A protein surface that mixes aliphatic side chains with charged ones asks a binder to cover the former without burying the latter unpaired. The site studied here, on the bacterial PTS sugar transporter subunit IIB, was such a surface, formed from helices and neighbouring strands and loops. The binder was a nanobody, numbered sequentially along its chain rather than by an antibody convention. All structures and binding effects described here were computed, and none was measured.

Target sequence: MDFSLVRVDNRLVHGQIIETWLPFLRATRIIVVNDEVASSFFRETVIRMAVPREVDVLVYGVEEFGLSDNARQNEDGRTIVLFSGLNDIMRAFEDGFRFPSLNIGNLYSDDCTLRCSPSVALAATDIAHIRTLLESGVTVELRSVPSDKPLDVRALLAPGNEQGR

Starting nanobody: QVQLQESGGGLVQAGGSLRLSCKASGIIVSEYGMTWYRQAPGKERELVALIFPSGIPLTVDSVKGRFTISRDNVQNTVYLEMNNLKPEDTAVYYCNAFDVDTLKDYWGQGTQVTVSS

Structure prediction before any mutation:
């Protein structure tokens, strides 16, 4: 089954995930795919303590997640998968991770970025990754919380529609 | 048929400048995401700069402040102005056009830039 949400979020697990996405999706599991968290018992423990008891938390390194069929099993379809950036998603994608859609919730860069919303700024390399995902049939949306109107990233790439201002 | 023709490469000393051109036929550059990539020997091709159909430009951090992408819609040409060149900028530079509607892209044949120390 497809995951309920595959999301890029620089902060991984934080209040927006817990207070909005978990109840909105009725999610029973969070998978965190991040090398730093996977190699740090303390970071993993902090995440597990922040998430409600009834929600399972699994933590994987990027290569481990991308190469493992067991890590990518989604038995009930109520799983949120979190990456901290597009580079890690592309690493998992190159190793065989497939998904029909991607949510970009929080993504920041201080340098050379296209500011798309209060919570999303895309670097040139992020655009290259998004193009690869689009070419592979993945839909990509910008949406911080469920109450936001989703923005299809293709609208940002389309001709000239900023000219109205 | 779509064709992208790069020019303007060459040999330059470190600290020097070059302007690359990508003249397009078969497409109108203002309707596409136009991108410069580069590939150094033995390395993967990497994005350097892009300009959206809206005219908004972006560059990667490694060339920030040194490279500028622009376009001339009358000449149907995209430029890469490269200043303060470093030996690590040595690569073949490729022009790319990406159509967000068809998800098709087109590549030029490349132009060599060599920066001597």
């Amino acid at each position: 089954m497809d995951f309920s949400l595959v999301r890029v979020d620089n902060r991984l697990v934080h209040g927006q995930i817990i207070e909005t996405w978990l109840p909105f999706l009725r999610a029973t599991r969070i998978i965190v795919v991040n090398d730093e968290v996977a190699s740090s018992f303390f970071r993993e423990t902090v995440i597990r303590m922040a998430v409600p008891r009834e929600v399972d938390v699994l933590v994987y390194g990027v290569e481990e997640f991308g190469l493992s069929d067991n890590a990518r099993q989604n038995e009930d379809g109520r799983t949120i998968v979190l990456f901290s950036g597009l580079n890690d998603i592309m690493r998992a994608f190159e190793d065989g991770f497939r998904f029909p859609s991607l949510n970009i919730g929080n993504l920041y860069s201080d340098d050379c970025t296209l500011r798309c919303s209060p919570s999303v700024a895309l670097a040139a390399t992020d655009i290259a990754h998004i193009r690869t995902l689009l070419e592979s049939g993945v839909t990509v949306e910008l949406r911080s919380v469920p109450s936001d109107k989703p923005l299809d990233v293709r609208a940002l790439l389309a001709p000239g529609n900023e000219q109205g201002r | 048929q779509v064709q992208l023709q790069e020019s303007g490469g060459g040999l330059v000393q470190a600290g020097g400048s070059l302007r690359l051109s990508c003249k397009a036929s078969g497409i109108i550059v203002s309707e596409y995401g136009m991108t410069w990539y580069r590939q150094a020997p033995g390395k993967e091709r990497e994005l350097v700069a892009l300009i959206f159909p809206s005219g908004i430009p972006l560059t990667v951090d490694s060339v920030k402040g040194r490279f500028t992408i622009s376009r001339d819609n009358v000449q149907n040409t995209v430029y890469l102005e490269m200043n303060n060149l470093k030996p690590e900028d040595t690569a073949v530079y490729y022009c790319n056009a990406f159509d967000v509607d068809t998800l098709k892209d087109y590549w030029g044949q490349g132009t060599q830039v060599t920066v001597s120390s």

In the starting model, the nanobody's CDR2 covered the target's L114, A124, I127 and L157, while CDR3 lay against target residues R131, L134, E135 and R154. Framework K64 formed a salt bridge with the target's D111. Each variant was built on, and compared with, the best design so far, termed the parent.

The binder was changed by L58E in CDR2, and predicted binding was impaired. The leucine had rested against target T113, L114 and A124, whereas the variant could not be placed reliably. A carboxylate probably paid a desolvation cost on this largely nonpolar patch.

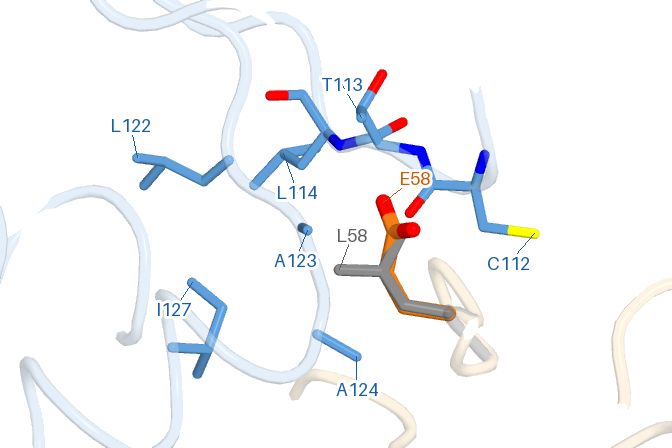
L58E, overlaid on the parent's pose near target T113, L114 and A124, with the old side chain gray, the new one orange and target residues blue. Throughout, dashed lines are the polar contacts of just the one model drawn; the text follows the consensus of the predictions, so the two can differ.

When S54T was assessed in CDR2, the binder was predicted to perform much like the parent. Neither residue kept a stable contact with the target, so the added methyl group apparently had little to act on. Serine was retained.

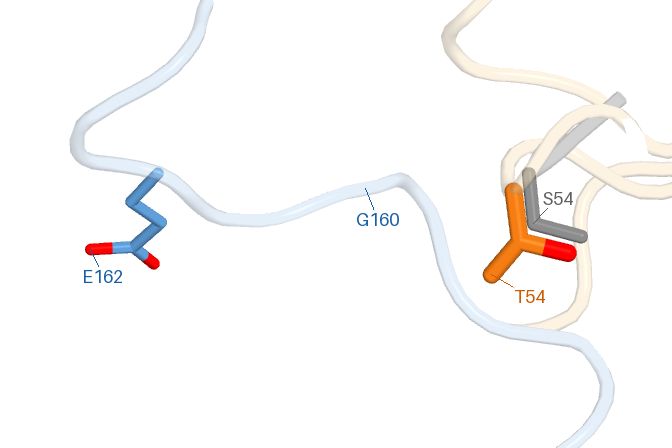
S54T with target G160 and E162.

With F98M and D101E in CDR3, the binder was predicted to hold the target less firmly. F98 had lain against target R131 and E135, and D101 had grazed target R154. No dependable binding mode emerged. Exchanging a flat ring for a flexible chain may have been costly, but the two effects could not be separated.

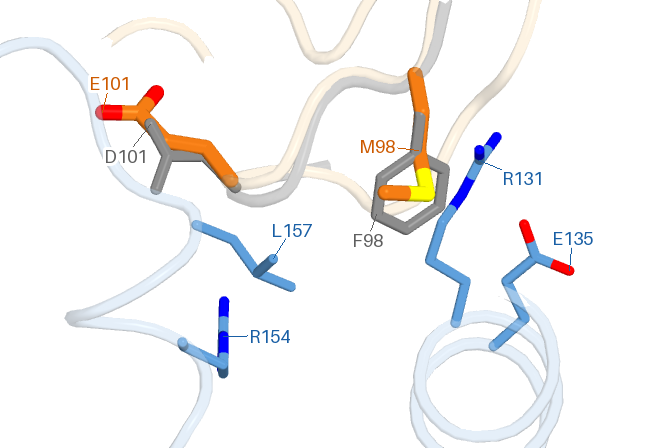
F98M and D101E, overlaid on the parent's pose near target R131, E135, R154 and L157.

S54R and I56R were tried together in CDR2, and modelled binding dropped. S54 had made no lasting contact, but I56 had covered target L114. The variant's placement was uncertain; one possible cause was the arrival of a charged group beside that leucine.

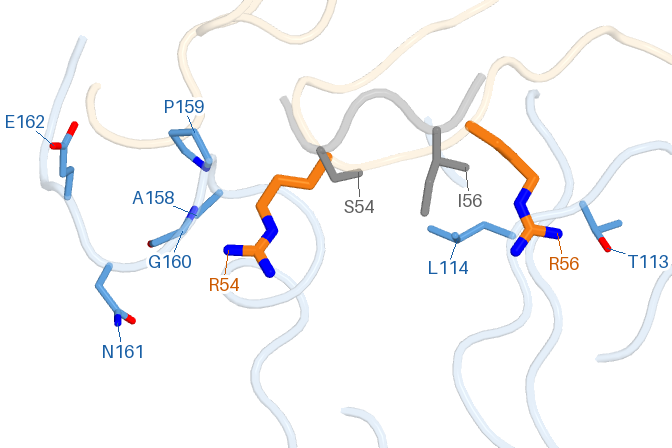
S54R and I56R with target T113, L114 and A158 to E162.

Changing CDR3 by F98W and V100A enhanced predicted binding. The tryptophan kept the phenylalanine's contact with target R131, reached target L134 and L157, and hydrogen-bonded to target E135, as an indole can and a phenyl ring cannot. The alanine preserved the valine's packing against target L157 and A158, and both A100 and D101 gained backbone hydrogen bonds to target R154. Either replacement might have helped the loop settle, and the pair was carried forward.

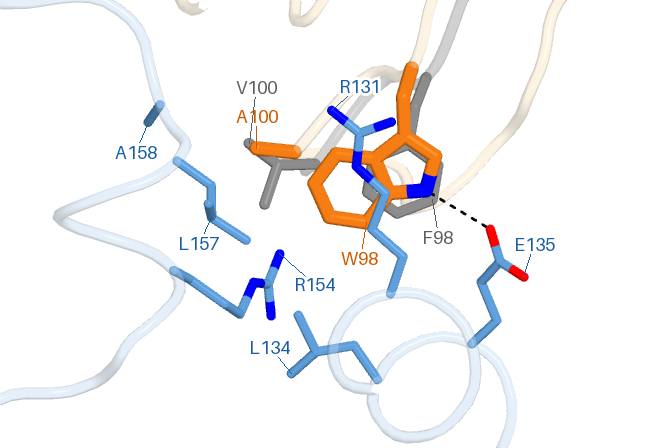
F98W and V100A with target R131, L134, E135, R154, L157 and A158.

On assessment of F52Y in CDR2, the binder fell far below the parent in predicted binding. F52 had sat among target L114, I127 and L157, and the tyrosine variant found no convincing orientation. This hydrophobic cluster probably offered the hydroxyl neither room nor a partner.

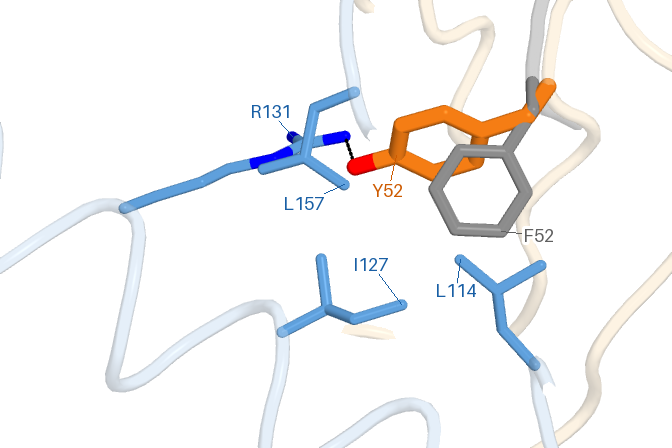
F52Y with target L114, I127, R131 and L157.

With D105R in CDR3, the binder was expected to hold the target much less firmly. The aspartate had been close to the like-charged target E135, yet reversing its charge left the complex poorly defined. Target R131 lay one helical turn from E135, so the arginine may have introduced a worse repulsion than it relieved.

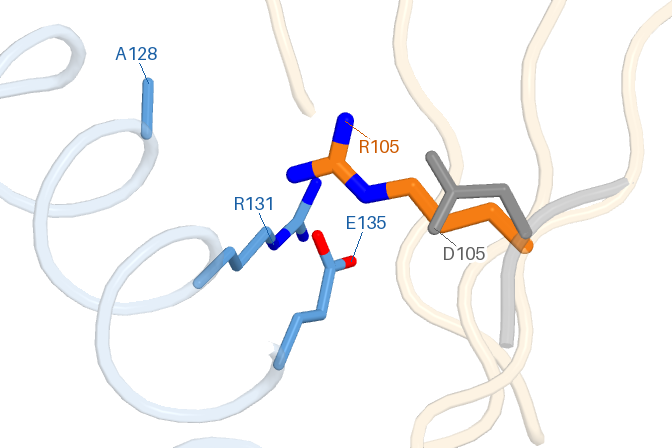
D105R, overlaid on the parent's pose near target A128, R131 and E135.

When T35Q was tried in CDR1, computed binding declined. Both side chains hydrogen-bonded to target R131, but the binder's L103 lost its contact with target R154. The longer glutamine may have disturbed CDR3, although the contacts gave no clear explanation.

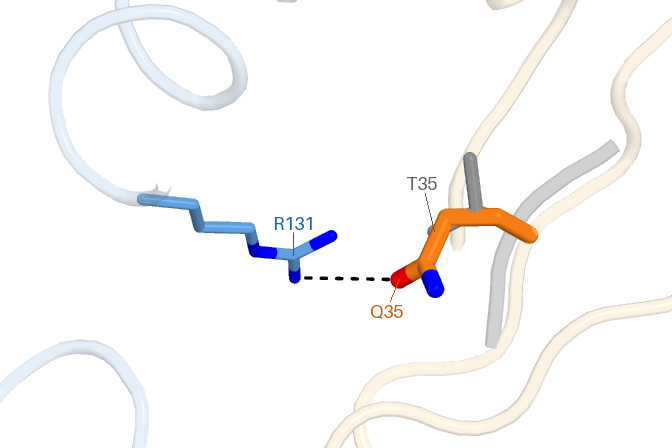
T35Q with target R131.

The parent was changed by E31T in CDR1 and W98F in CDR3, with a predicted impairment of binding. Position 31 lost its faint contact with target P159. Phenylalanine still lay against target R131 and E135, but lacked the indole's hydrogen bond and its reach to target L134 and L157. The binder's A100, D101 and L103 also lost their contacts with target R154. This suggested that alanine at 100 was insufficient to seat the loop, though E31T confounded the comparison.

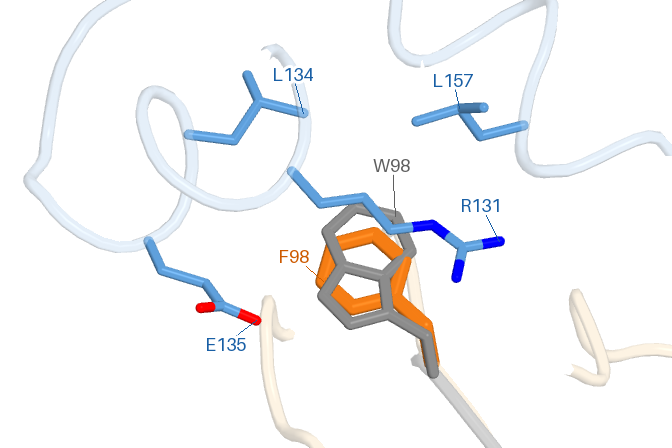
W98F with target R131, L134, E135 and L157.

Assessed with F52W and P53E in CDR2, the binder was predicted to underperform the parent by a wide margin. F52 had occupied the target's hydrophobic cluster and P53 had lain against target A158 and P159; the variant had no well-defined position. Excess bulk, a new charge and loss of the proline's rigidity were all plausible causes.

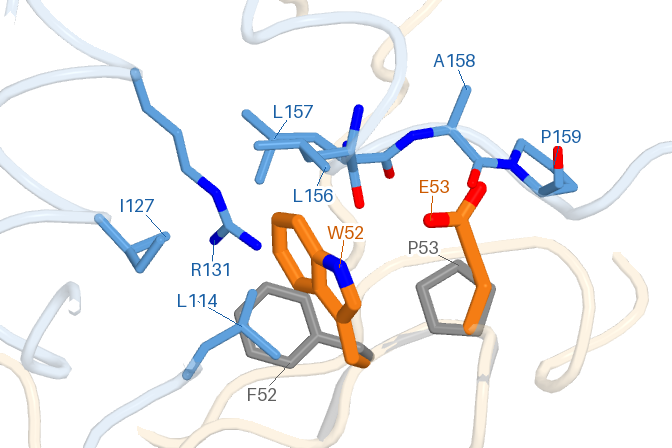
F52W and P53E, overlaid on the parent's pose near target L114, I127, L157, A158 and P159.

With I28T and E31M in CDR1, the binder held the target more firmly in the model. Position 28 made no persistent contact as either residue, whereas methionine packed against target P159, which glutamate had only brushed. A nonpolar chain against the proline ring was the likelier source of the gain, although it was not tested alone. Both replacements entered the parent.

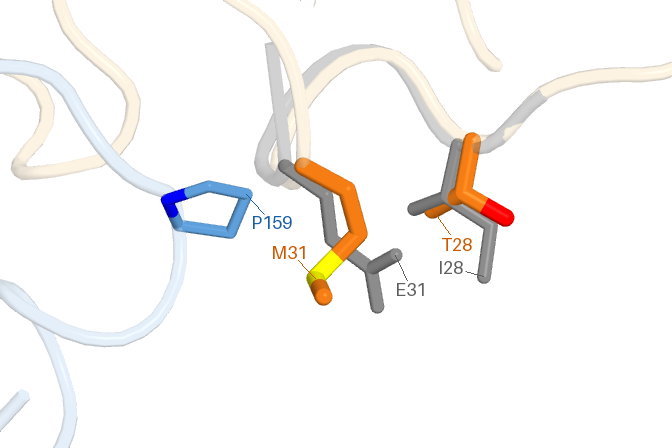
E31M and I28T with target P159.

L58Y in CDR2 and A100F in CDR3 were tried together, and predicted binding fell sharply. L58 had contacted target T113 and A124, while A100 had touched target L157 and A158 and bonded through its backbone to target R154. No reliable complex was obtained, perhaps because one or both rings were too large.

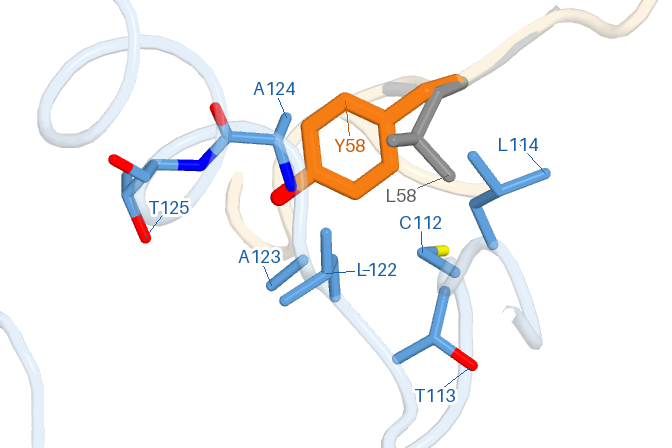
L58Y, overlaid on the parent's pose near target C112, T113, L114 and A124.

Changing CDR2 by L50F greatly impaired predicted binding. The ring kept the leucine's contact with target I127 and added target L157. Elsewhere, the binder's Y37 gained a hydrogen bond to target R131, and F52 and P53 gained packing. However, its P53, K64 and D101 lost contacts with target P159, C112 and R154, respectively. Such scattered changes suggested that the bulkier residue had shifted the whole interface.

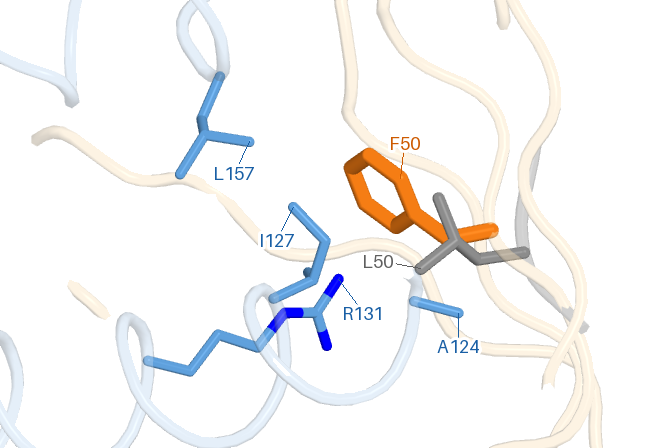
L50F with target A124, I127, R131 and L157.

When G33L was assessed in CDR1, the binder was predicted to outperform the parent. Glycine had grazed target R131, and leucine made only marginal contact with target I127, so the benefit was probably indirect. The binder's N96 replaced T35 as a hydrogen-bond partner of target R131, and its L47 and P53 gained packing against target T125 and L157, respectively, although its L103 left target R154. L33 was kept.

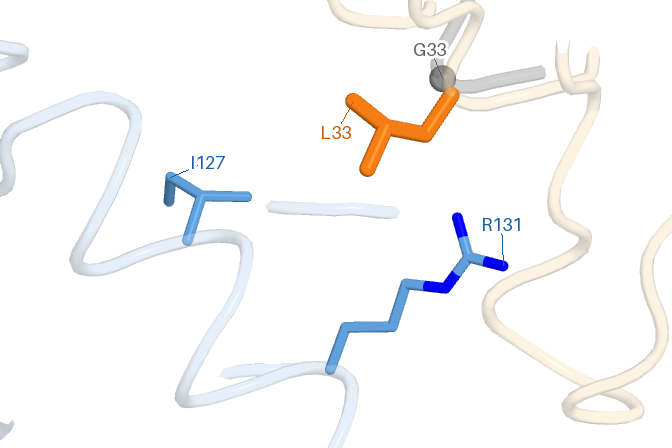
G33L with target I127 and R131.

With F52L in CDR2, the binder was expected to hold the target more firmly. Leucine retained the contacts with target L114 and L157 but gave up target I127, so added contact did not explain the gain. A smaller nonpolar side chain may simply have fitted better, consistent with the results for tyrosine and tryptophan here. This variant became the parent.

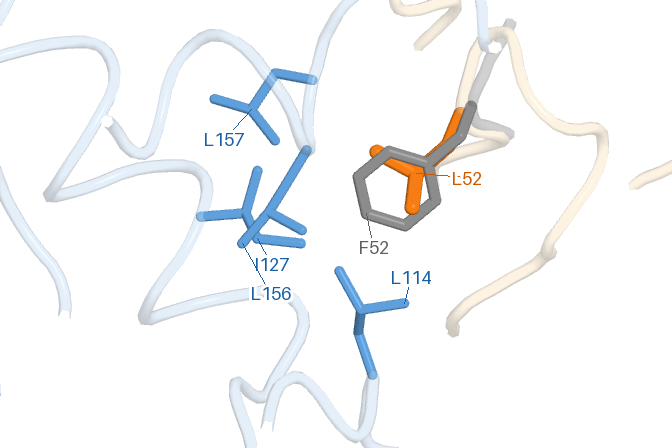
F52L with target L114, I127, L156 and L157.

W98E was tried in CDR3, and modelled binding dropped steeply. Glutamate formed a salt bridge with target R131, but replaced the indole's hydrogen bond to target E135 with a close approach of like charges. The binder's Y37 and L103 gained contacts, while its I56 lost target L114. The new ion pair apparently could not offset the repulsion and the missing aromatic surface.

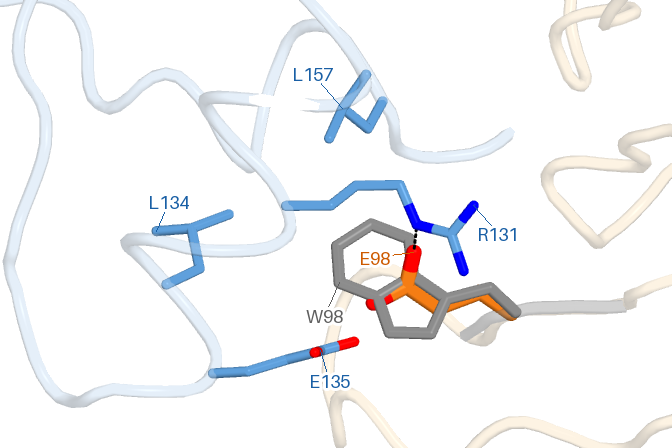
W98E with target R131, L134, E135 and L157.

The binder was changed by S30T in CDR1 and L50Y in CDR2, and a large impairment was predicted. Position 30 skimmed target P159 as either residue. Tyrosine kept the leucine's contacts with target A124 and I127 and added both packing and a hydrogen bond to the backbone at target A128. The binder's L58 gained target I127, while its L47 lost target T125. The added contacts did not account for the decline, but the result for L50F alone suggested that a ring fitted poorly here.

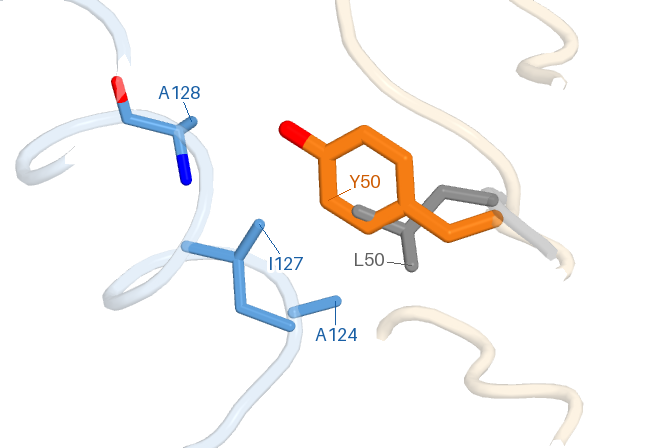
L50Y with target A124, I127 and A128.

The best design overall carried I28T, E31M, G33L, F52L, F98W and V100A. It was predicted to bind far better than the starting nanobody, with a confidently modelled interface.

Final nanobody: QVQLQESGGGLVQAGGSLRLSCKASGITVSMYLMTWYRQAPGKERELVALILPSGIPLTVDSVKGRFTISRDNVQNTVYLEMNNLKPEDTAVYYCNAWDADTLKDYWGQGTQVTVSS

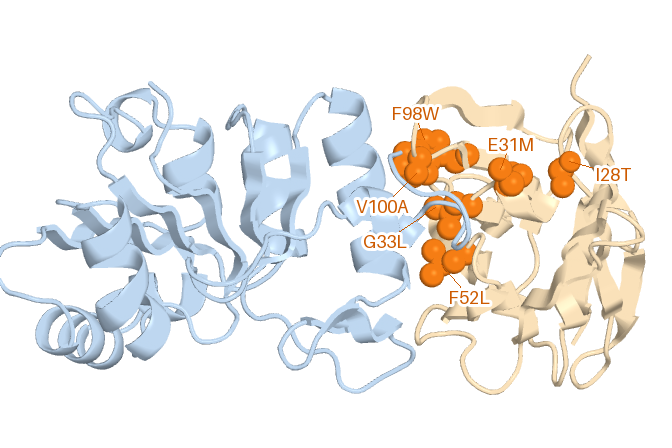
The final complex, with the target pale blue, the binder pale orange and side chains differing from the start as orange spheres.

Taken together, the predictions favored leucines at binder positions 50, 52 and 58, with I56 and P53 alongside, covering the target's L114, A124, I127 and L157. They also favored leucine at 33 and, on evidence from paired replacements, methionine at 31 against target P159 and tryptophan at 98 across target R131 and E135, accompanied by alanine at 100. Polar contacts completed the modelled interface: the binder's N96 and D105 engaged target R131, its D99 and D101 paired with target R165, and its K64 paired with target D111. The predictions disfavored charge or added bulk in the hydrophobic part of CDR2, glutamine at 35, glutamate at 98 and arginine at 105, and an extra hydrogen bond or salt bridge did not by itself signal a better fit.